User: How can a small helical protein grip a surface that mixes greasy side chains with acidic ones, when burying a charge without a partner is costly? The site is on an ECF subfamily RNA polymerase sigma-24 subunit from Paenibacillaceae.

Target: MDQKMLIIRAQQGDTNSFALAVQQIQDRSFRIAYSYLHDEGASMDAVCDAVEKALINIKKLRDPDKFNTWFTRIVINQCKIHLRKTKSLIYTEDEEMMGFAASPLTDEMLDLHAMLDKQPPLIRMLIQMKYVQGYTLEEIAEMTDMPLGTVKTKIYNTIKLFKQQMVPEIKEAGC

Starting binder, 67 residues: MFEELFEKFEEKLKNNDLTPDEIKELIKELLKEARRKNPNLSRHEFHQIKFRASVIIIIVRYEKRQQ

Computed backbone of the complex, before any changes:
């Protein structure tokens, strides 16, 4: 069934249509949450909290074609809430971004994963949204409630950093 | 496919006022039955089942509040 029709029916009180609509974007939503939280339990909780908020507020969605970006915005907001809880318990100063600042080289695939894992939650999520999910910079700005220029700068600076670190003799020796 | 498992799960939620602990046990039973029917469930499939169960819980609670 077409997603637009599912959303219109959900707005009319059809909760089965709502369930089908969220199932269609479940995987994308979980991957976005996980890129930010790096915790399967917290990510599932954030997405489920977003589902509950979406059910309560589905009639406020004025354009059913915007459901995916609308819902994803709710997911991101729940991730920020969950990160504050996790950060106070997990990301003490000694554990946050301590990654491979001076670690030995790994193969190129592990190096890319390791470099991304060292990035702040927001940066990990922006890269996931742009390069894995295929969202436009404009869509990302809307869903994250960020100025477009800020999104562009953060993504491009991250890519520049990764390219510099993939030249091992310069980056590893200078650090 | 796990449709019959989810229908049974939903029926139990609708027809009973389960405590949070009882709901937790019902989820464990659902997941145990799902693994029994497909012993090769991936981590991803396991999360999809948990997600769907959570959505059913949310919807049933929402519908009960509308009464």
């Amino acid at each position: 069934m077409d997603q637009k029709m599912l959303i219109i029916r959900a707005q009319q009180g059809d909760t089965n249509s709502f369930a089908l609509a969220v199932q269609q974007i479940q995987d994308r939503s979980f991957r976005i949450a996980y890129s930010y939280l790096h915790d399967e339990g917290a990510s599932m909780d954030a997405v489920c909290d977003a589902v509950e908020k979406a059910l309560i507020n589905i009639k406020k969605l004025r354009d059913p074609d915007k459901f995916n970006t609308w819902f994803t915005r709710i997911v991101i907001n729940q991730c920020k809430i969950h990160l504050r809880k996790t950060k106070s318990l997990i990301y003490t100063e000694d554990e946050e971004m301590m990654g491979f600042a001076a670690s030995p080289l790994t193969d190129e695939m592990l190096d890319l994963h390791a470099m991304l894992d060292k990035q702040p939650p927001l940066i990990r999520m922006l890269i996931q949204m742009k390069y894995v999910q295929g969202y436009t910079l404009e869509e990302i700005a809307e869903m994250t409630d960020m100025p477009l220029g800020t999104v562009k700068t953060k993504i491009y600076n991250t890519i520049k950093l990764f390219k510099q670190q993939m030249v091992p003799e310069i980056k590893e020796a200078g650090c | 496919m796990f449709e019959e498992l989810f229908e049974k799960f939903e029926e139990k939620l609708k027809n009973n006022d389960l405590t949070p602990d009882e709901i937790k046990e019902l989820i464990k039973e659902l997941l145990k039955e799902a693994r029994r029917k497909n012993p090769n469930l991936s981590r991803h499939e396991f999360h999809q089942i948990k997600f769907r169960a959570s959505v059913i819980i949310i919807i049933v609670r929402y519908e009960k509040r509308q009464q």

Expert: It needs to cover the nonpolar surface while leaving charges paired or exposed to water. Here the binder's third helix lies against the target's helices. All structures and binding effects discussed are computed, not measured. Each trial edits the best design so far, called the reference.

User: What do H47M and Q48R do in that third helix?

Expert: Together they are predicted to improve binding, and become the reference. Binder position 47 gives up a hydrogen bond and packing with target E40, keeps target M44 and gains F30, which suits a flexible, nonpolar methionine. Binder Q48 only grazes target Q26, whereas R48 forms a salt bridge with target D27. Either edit could supply the gain.

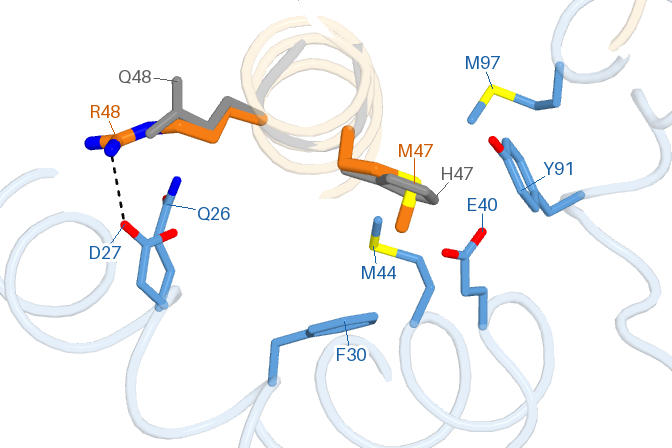
H47M and Q48R near target D27, F30, E40 and M44, with the old binder overlaid on the new pose, old side chains gray, new ones orange and target residues blue. Dashes in these pictures mark polar contacts in a single prediction; some don't hold up in repeat predictions, and the text doesn't count them.

User: What about R35E with Y62L?

Expert: Predicted binding is greatly reduced, and no reliable pose emerges. Binder Y62 rests against target T15, L55 and I56 in the reference, and leucine may be too small to replace its ring. R35, in the second helix, has no steady target contact, but its charge reversal could also matter.

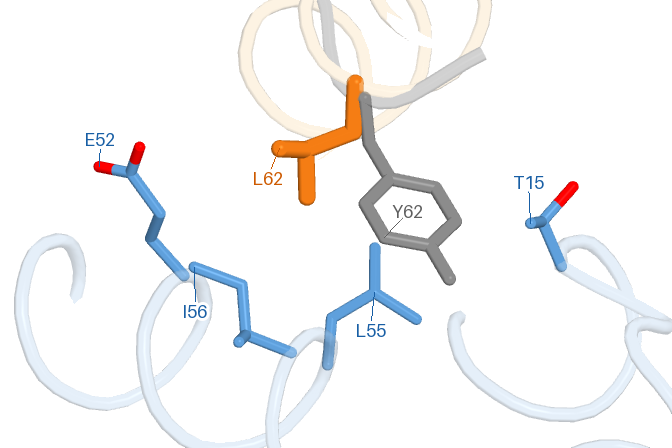
Y62L beside target T15, E52, L55 and I56.

User: And E4D with L41A?

Expert: Predicted binding is essentially unchanged, so the reference stays. Neither position, in the binder's first helix and a loop respectively, holds a steady target contact before or after.

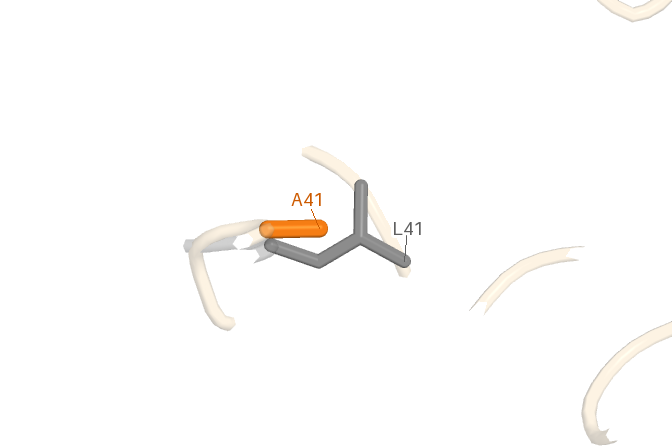
L41A, with no target residue close enough to draw.

User: How do K24L and I58K fare?

Expert: The pair is predicted to impair binding. Binder I58 nestles against target C48, V51 and E52. Lysine adds a salt bridge to E52 but loses target V51, as does binder F51. The ion pair probably fails to repay the lost nonpolar packing, though K24L, which makes no steady contact, may contribute.

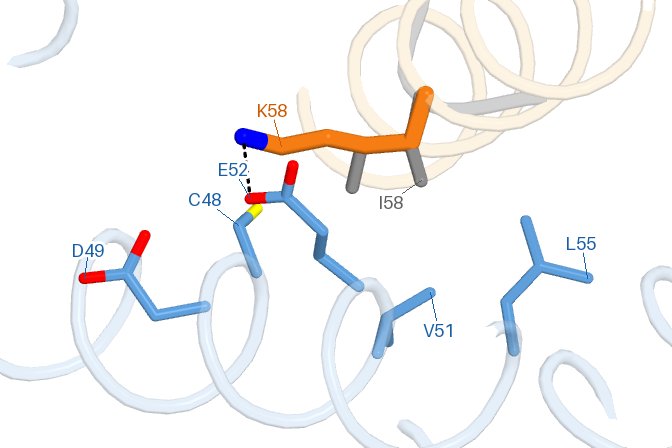
I58K among target C48, V51, E52 and L55.

User: What happens with K28N, F51Y, I58A and I59V?

Expert: Predicted binding is reduced. The pose shifts, bringing the binder's second helix against target I90, T92 and M97. Binder Y51 hydrogen-bonds to target D27 but leaves V22, V47, C48 and V51, which phenylalanine covers. A58 loses target C48, and V59 trades target A19 for L55. A polar hydroxyl and smaller side chains plausibly fit this greasy patch less well, but no single edit can be blamed.

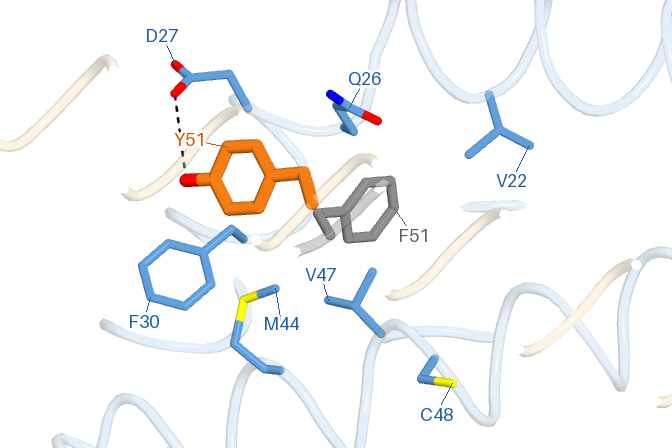
F51Y with target V22, Q26, D27, F30, M44, V47 and C48.

User: What follows from I27L, R43H, H44L and E63K?

Expert: Predicted binding is improved, and this set is carried forward as the reference. At binder position 43, histidine replaces a salt bridge to target E40 with a hydrogen bond and packing. K63 keeps the hydrogen bond to target T15 and also leans against it, as lysine's long hydrocarbon stem allows. Binder position 44 still only skims target D27, and binder position 27 has no steady contact. Closer packing at the edges may help, but the credit is shared.

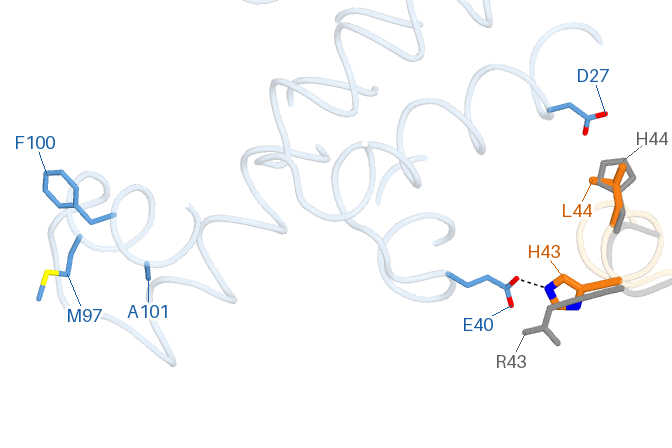
R43H and H44L near target D27, E40, M97, F100 and A101.

User: What is the effect of F51G and K63P?

Expert: They are predicted to impair binding severely, leaving no dependable pose. Glycine removes the ring that covers target V22, Q26, F30, M44, V47, C48 and V51. Proline replaces the lysine that bonds to target T15. Both also tend to destabilize helices, so packing and fold may suffer together.

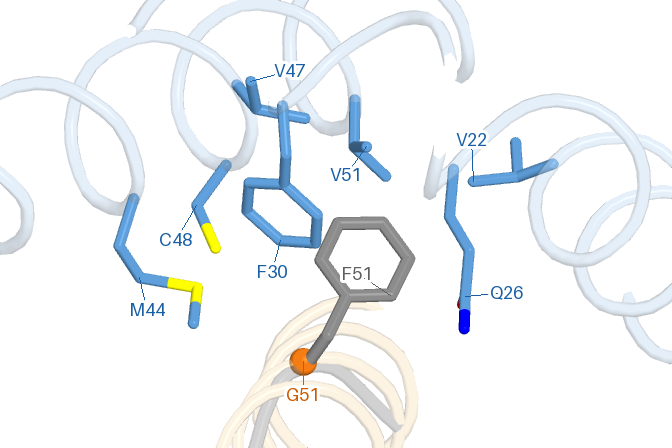
F51G overlaid on the earlier design's pose, facing target V22, F30, M44, V47 and V51.

User: And H43V, K50R, Y62K and K63D?

Expert: Predicted binding is sharply reduced, and the binder cannot be placed with confidence. Valine cannot reproduce the side-chain hydrogen bond to target E40, and lysine puts a charge where a ring meets target L55 and I56. The reference's lysine contacts with target M44 and T15 are also at stake. Any of these changes could contribute.

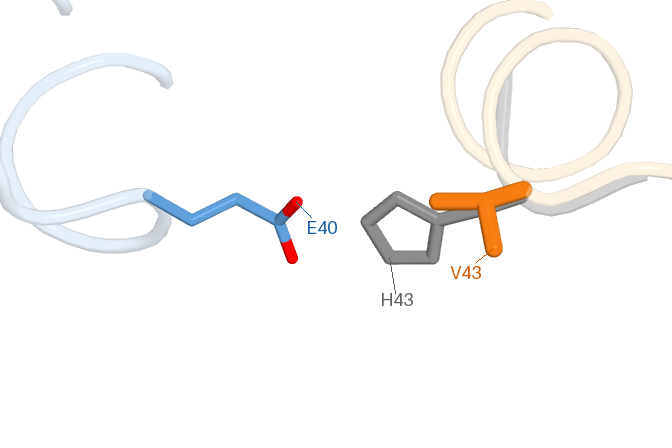
H43V overlaid on the earlier design's pose, beside target E40.

User: How about L41A with F46M?

Expert: These leave predicted binding about unchanged. Binder position 46 belongs to the third helix but, like loop position 41, has no lasting contact with the target in either form.

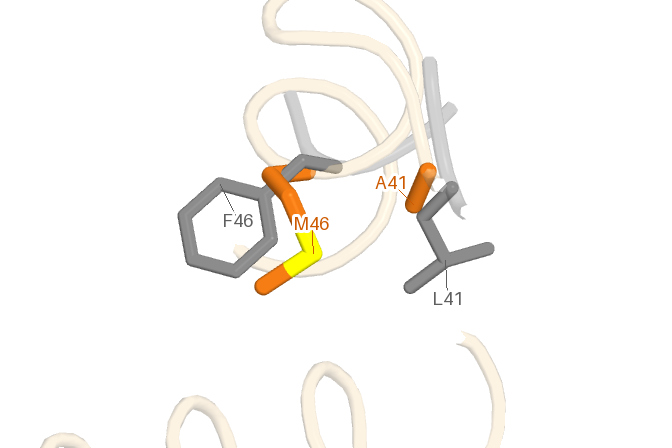
F46M and L41A, with no target residue within drawing distance.

User: What comes of E4D with S54N?

Expert: Predicted binding is effectively unchanged. Binder S54 brushes target C48, and the larger asparagine settles against it without evident benefit. Position 4 remains out of contact.

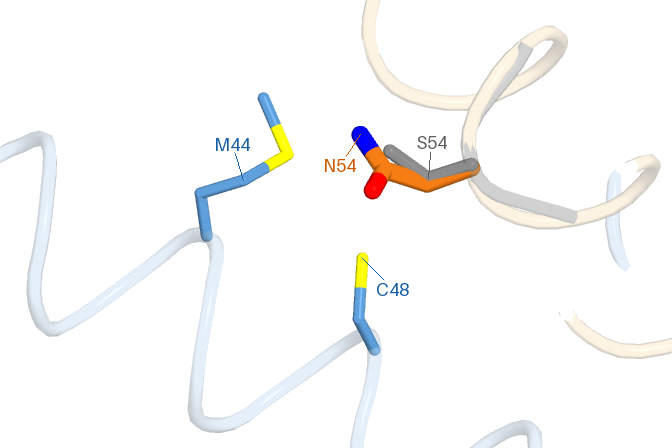
S54N next to target M44 and C48.

User: What do E11D, D17N, K28E and N40S do?

Expert: Overall, predicted binding is unchanged. These binder positions, in the first two helices and loops, make no steady target contacts. Binder R65 loses its salt bridge to target E52, suggesting that this pairing is dispensable.

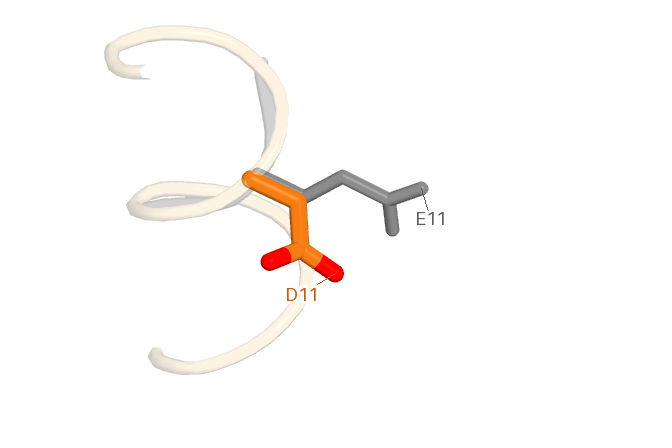
E11D, with no target residue near enough to show.

User: And K50Y with I58T?

Expert: Predicted binding is greatly reduced. Binder Y50 lies against target M44 just as lysine does, but T58 retains only target E52, losing C48 and V51. Binder H43 also stops packing against target E40. A smaller, polar residue at 58 is the likelier cause, although the tyrosine is not cleared.

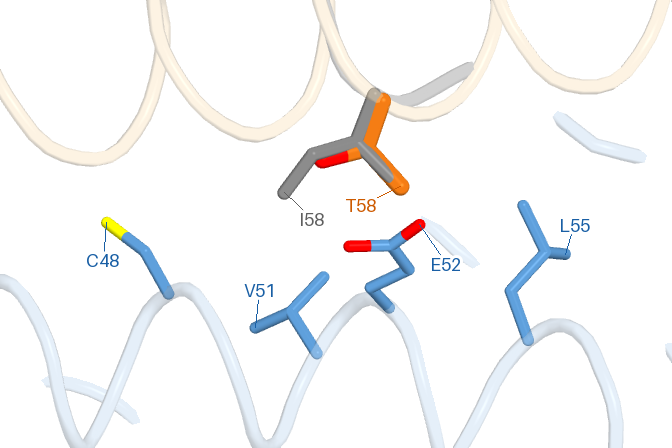
I58T facing target C48, V51, E52 and L55.

User: Where do L44I, M47N, Y62F and K63R lead?

Expert: To roughly unchanged predicted binding, so the reference stands. Binder I44 loses a faint touch with target D27, and position 47 moves from target F30 and E40 to M44. F62 keeps target L55 and I56 and adds T15, suggesting that the ring matters more than the hydroxyl. R63 hydrogen-bonds to target T15 and N16, while binder V55 gains target V22. Gains and losses may cancel.

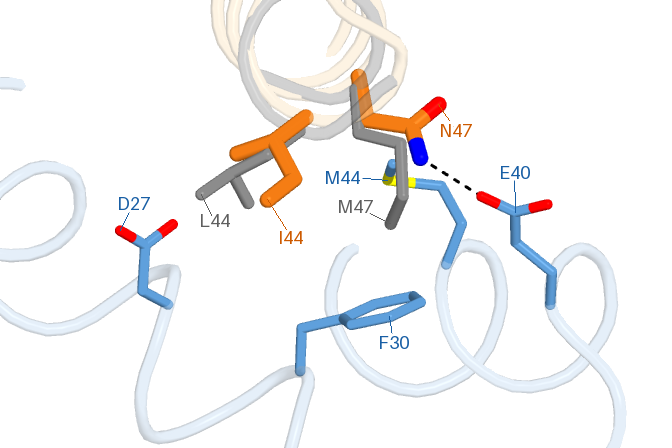
M47N and L44I near target D27, F30, E40 and M44.

User: What about E4D, E11D, D17N and K50R?

Expert: Predicted binding is practically unchanged. Binder positions 4, 11 and 17 stay out of steady contact. R50 loosens the packing against target M44, while binder H43 picks up target E96. Arginine seems tolerated here, which makes it an unlikely culprit in the earlier trial containing it.

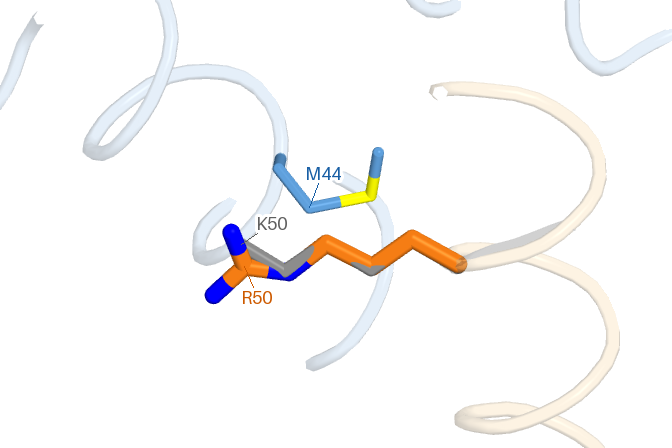
K50R beside target M44, with the old binder overlaid on the new pose.

User: How do K50L, F51Y, V55I and I58V fare?

Expert: They are predicted to impair binding greatly. The pose shifts, and binder L50 scarcely reaches target M44. Y51 loses target F30, C48 and V51, and V58 also loses C48, although binder I55 adds target V22. Both trials combining F51Y with a smaller residue at 58 displace the binder, so those effects cannot be separated.

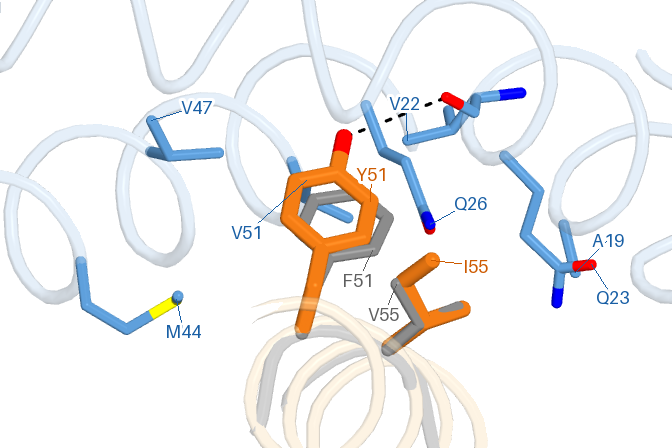
F51Y and V55I near target A19, V22, Q26, M44 and V47, with the old binder overlaid on the new pose.

User: Which design is best overall?

Expert: The reference carrying I27L, R43H, H44L, H47M, Q48R and E63K. Its predicted binding is improved over the start, and its interface is modelled with confidence.

Final binder: MFEELFEKFEEKLKNNDLTPDEIKELLKELLKEARRKNPNLSHLEFMRIKFRASVIIIIVRYKKRQQ

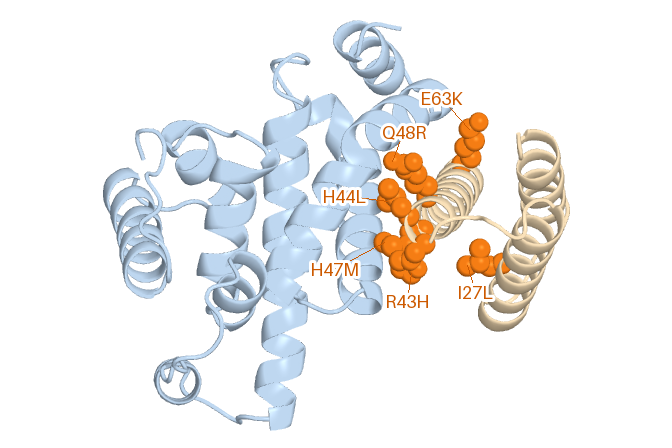
The final complex, with the target pale blue, the binder pale orange and side chains that differ from the start as orange spheres.

User: What does this target want from a binder?

Expert: The predictions favor a nonpolar helical face with polar partners at its edges. Binder F51 covers the patch around target V22, F30, M44 and V47, and I58 meets target C48 and V51. Binder V55 and I59 supply nonpolar contact with target A19, while an aromatic ring at 62 covers target L55 and I56.

At the edges, they favor binder H43 bonding to target E40, R48 pairing with target D27, and lysine or arginine at 63 reaching target T15. Binder positions 47, 50 and 54 allow some variation.

Avoid shrinking or adding polarity at binder positions 51 and 58, removing the ring at 62, or putting glycine or proline in this helix. These warnings come from combined edits, but in the predictions a new polar contact does not rescue a design that gives up central packing.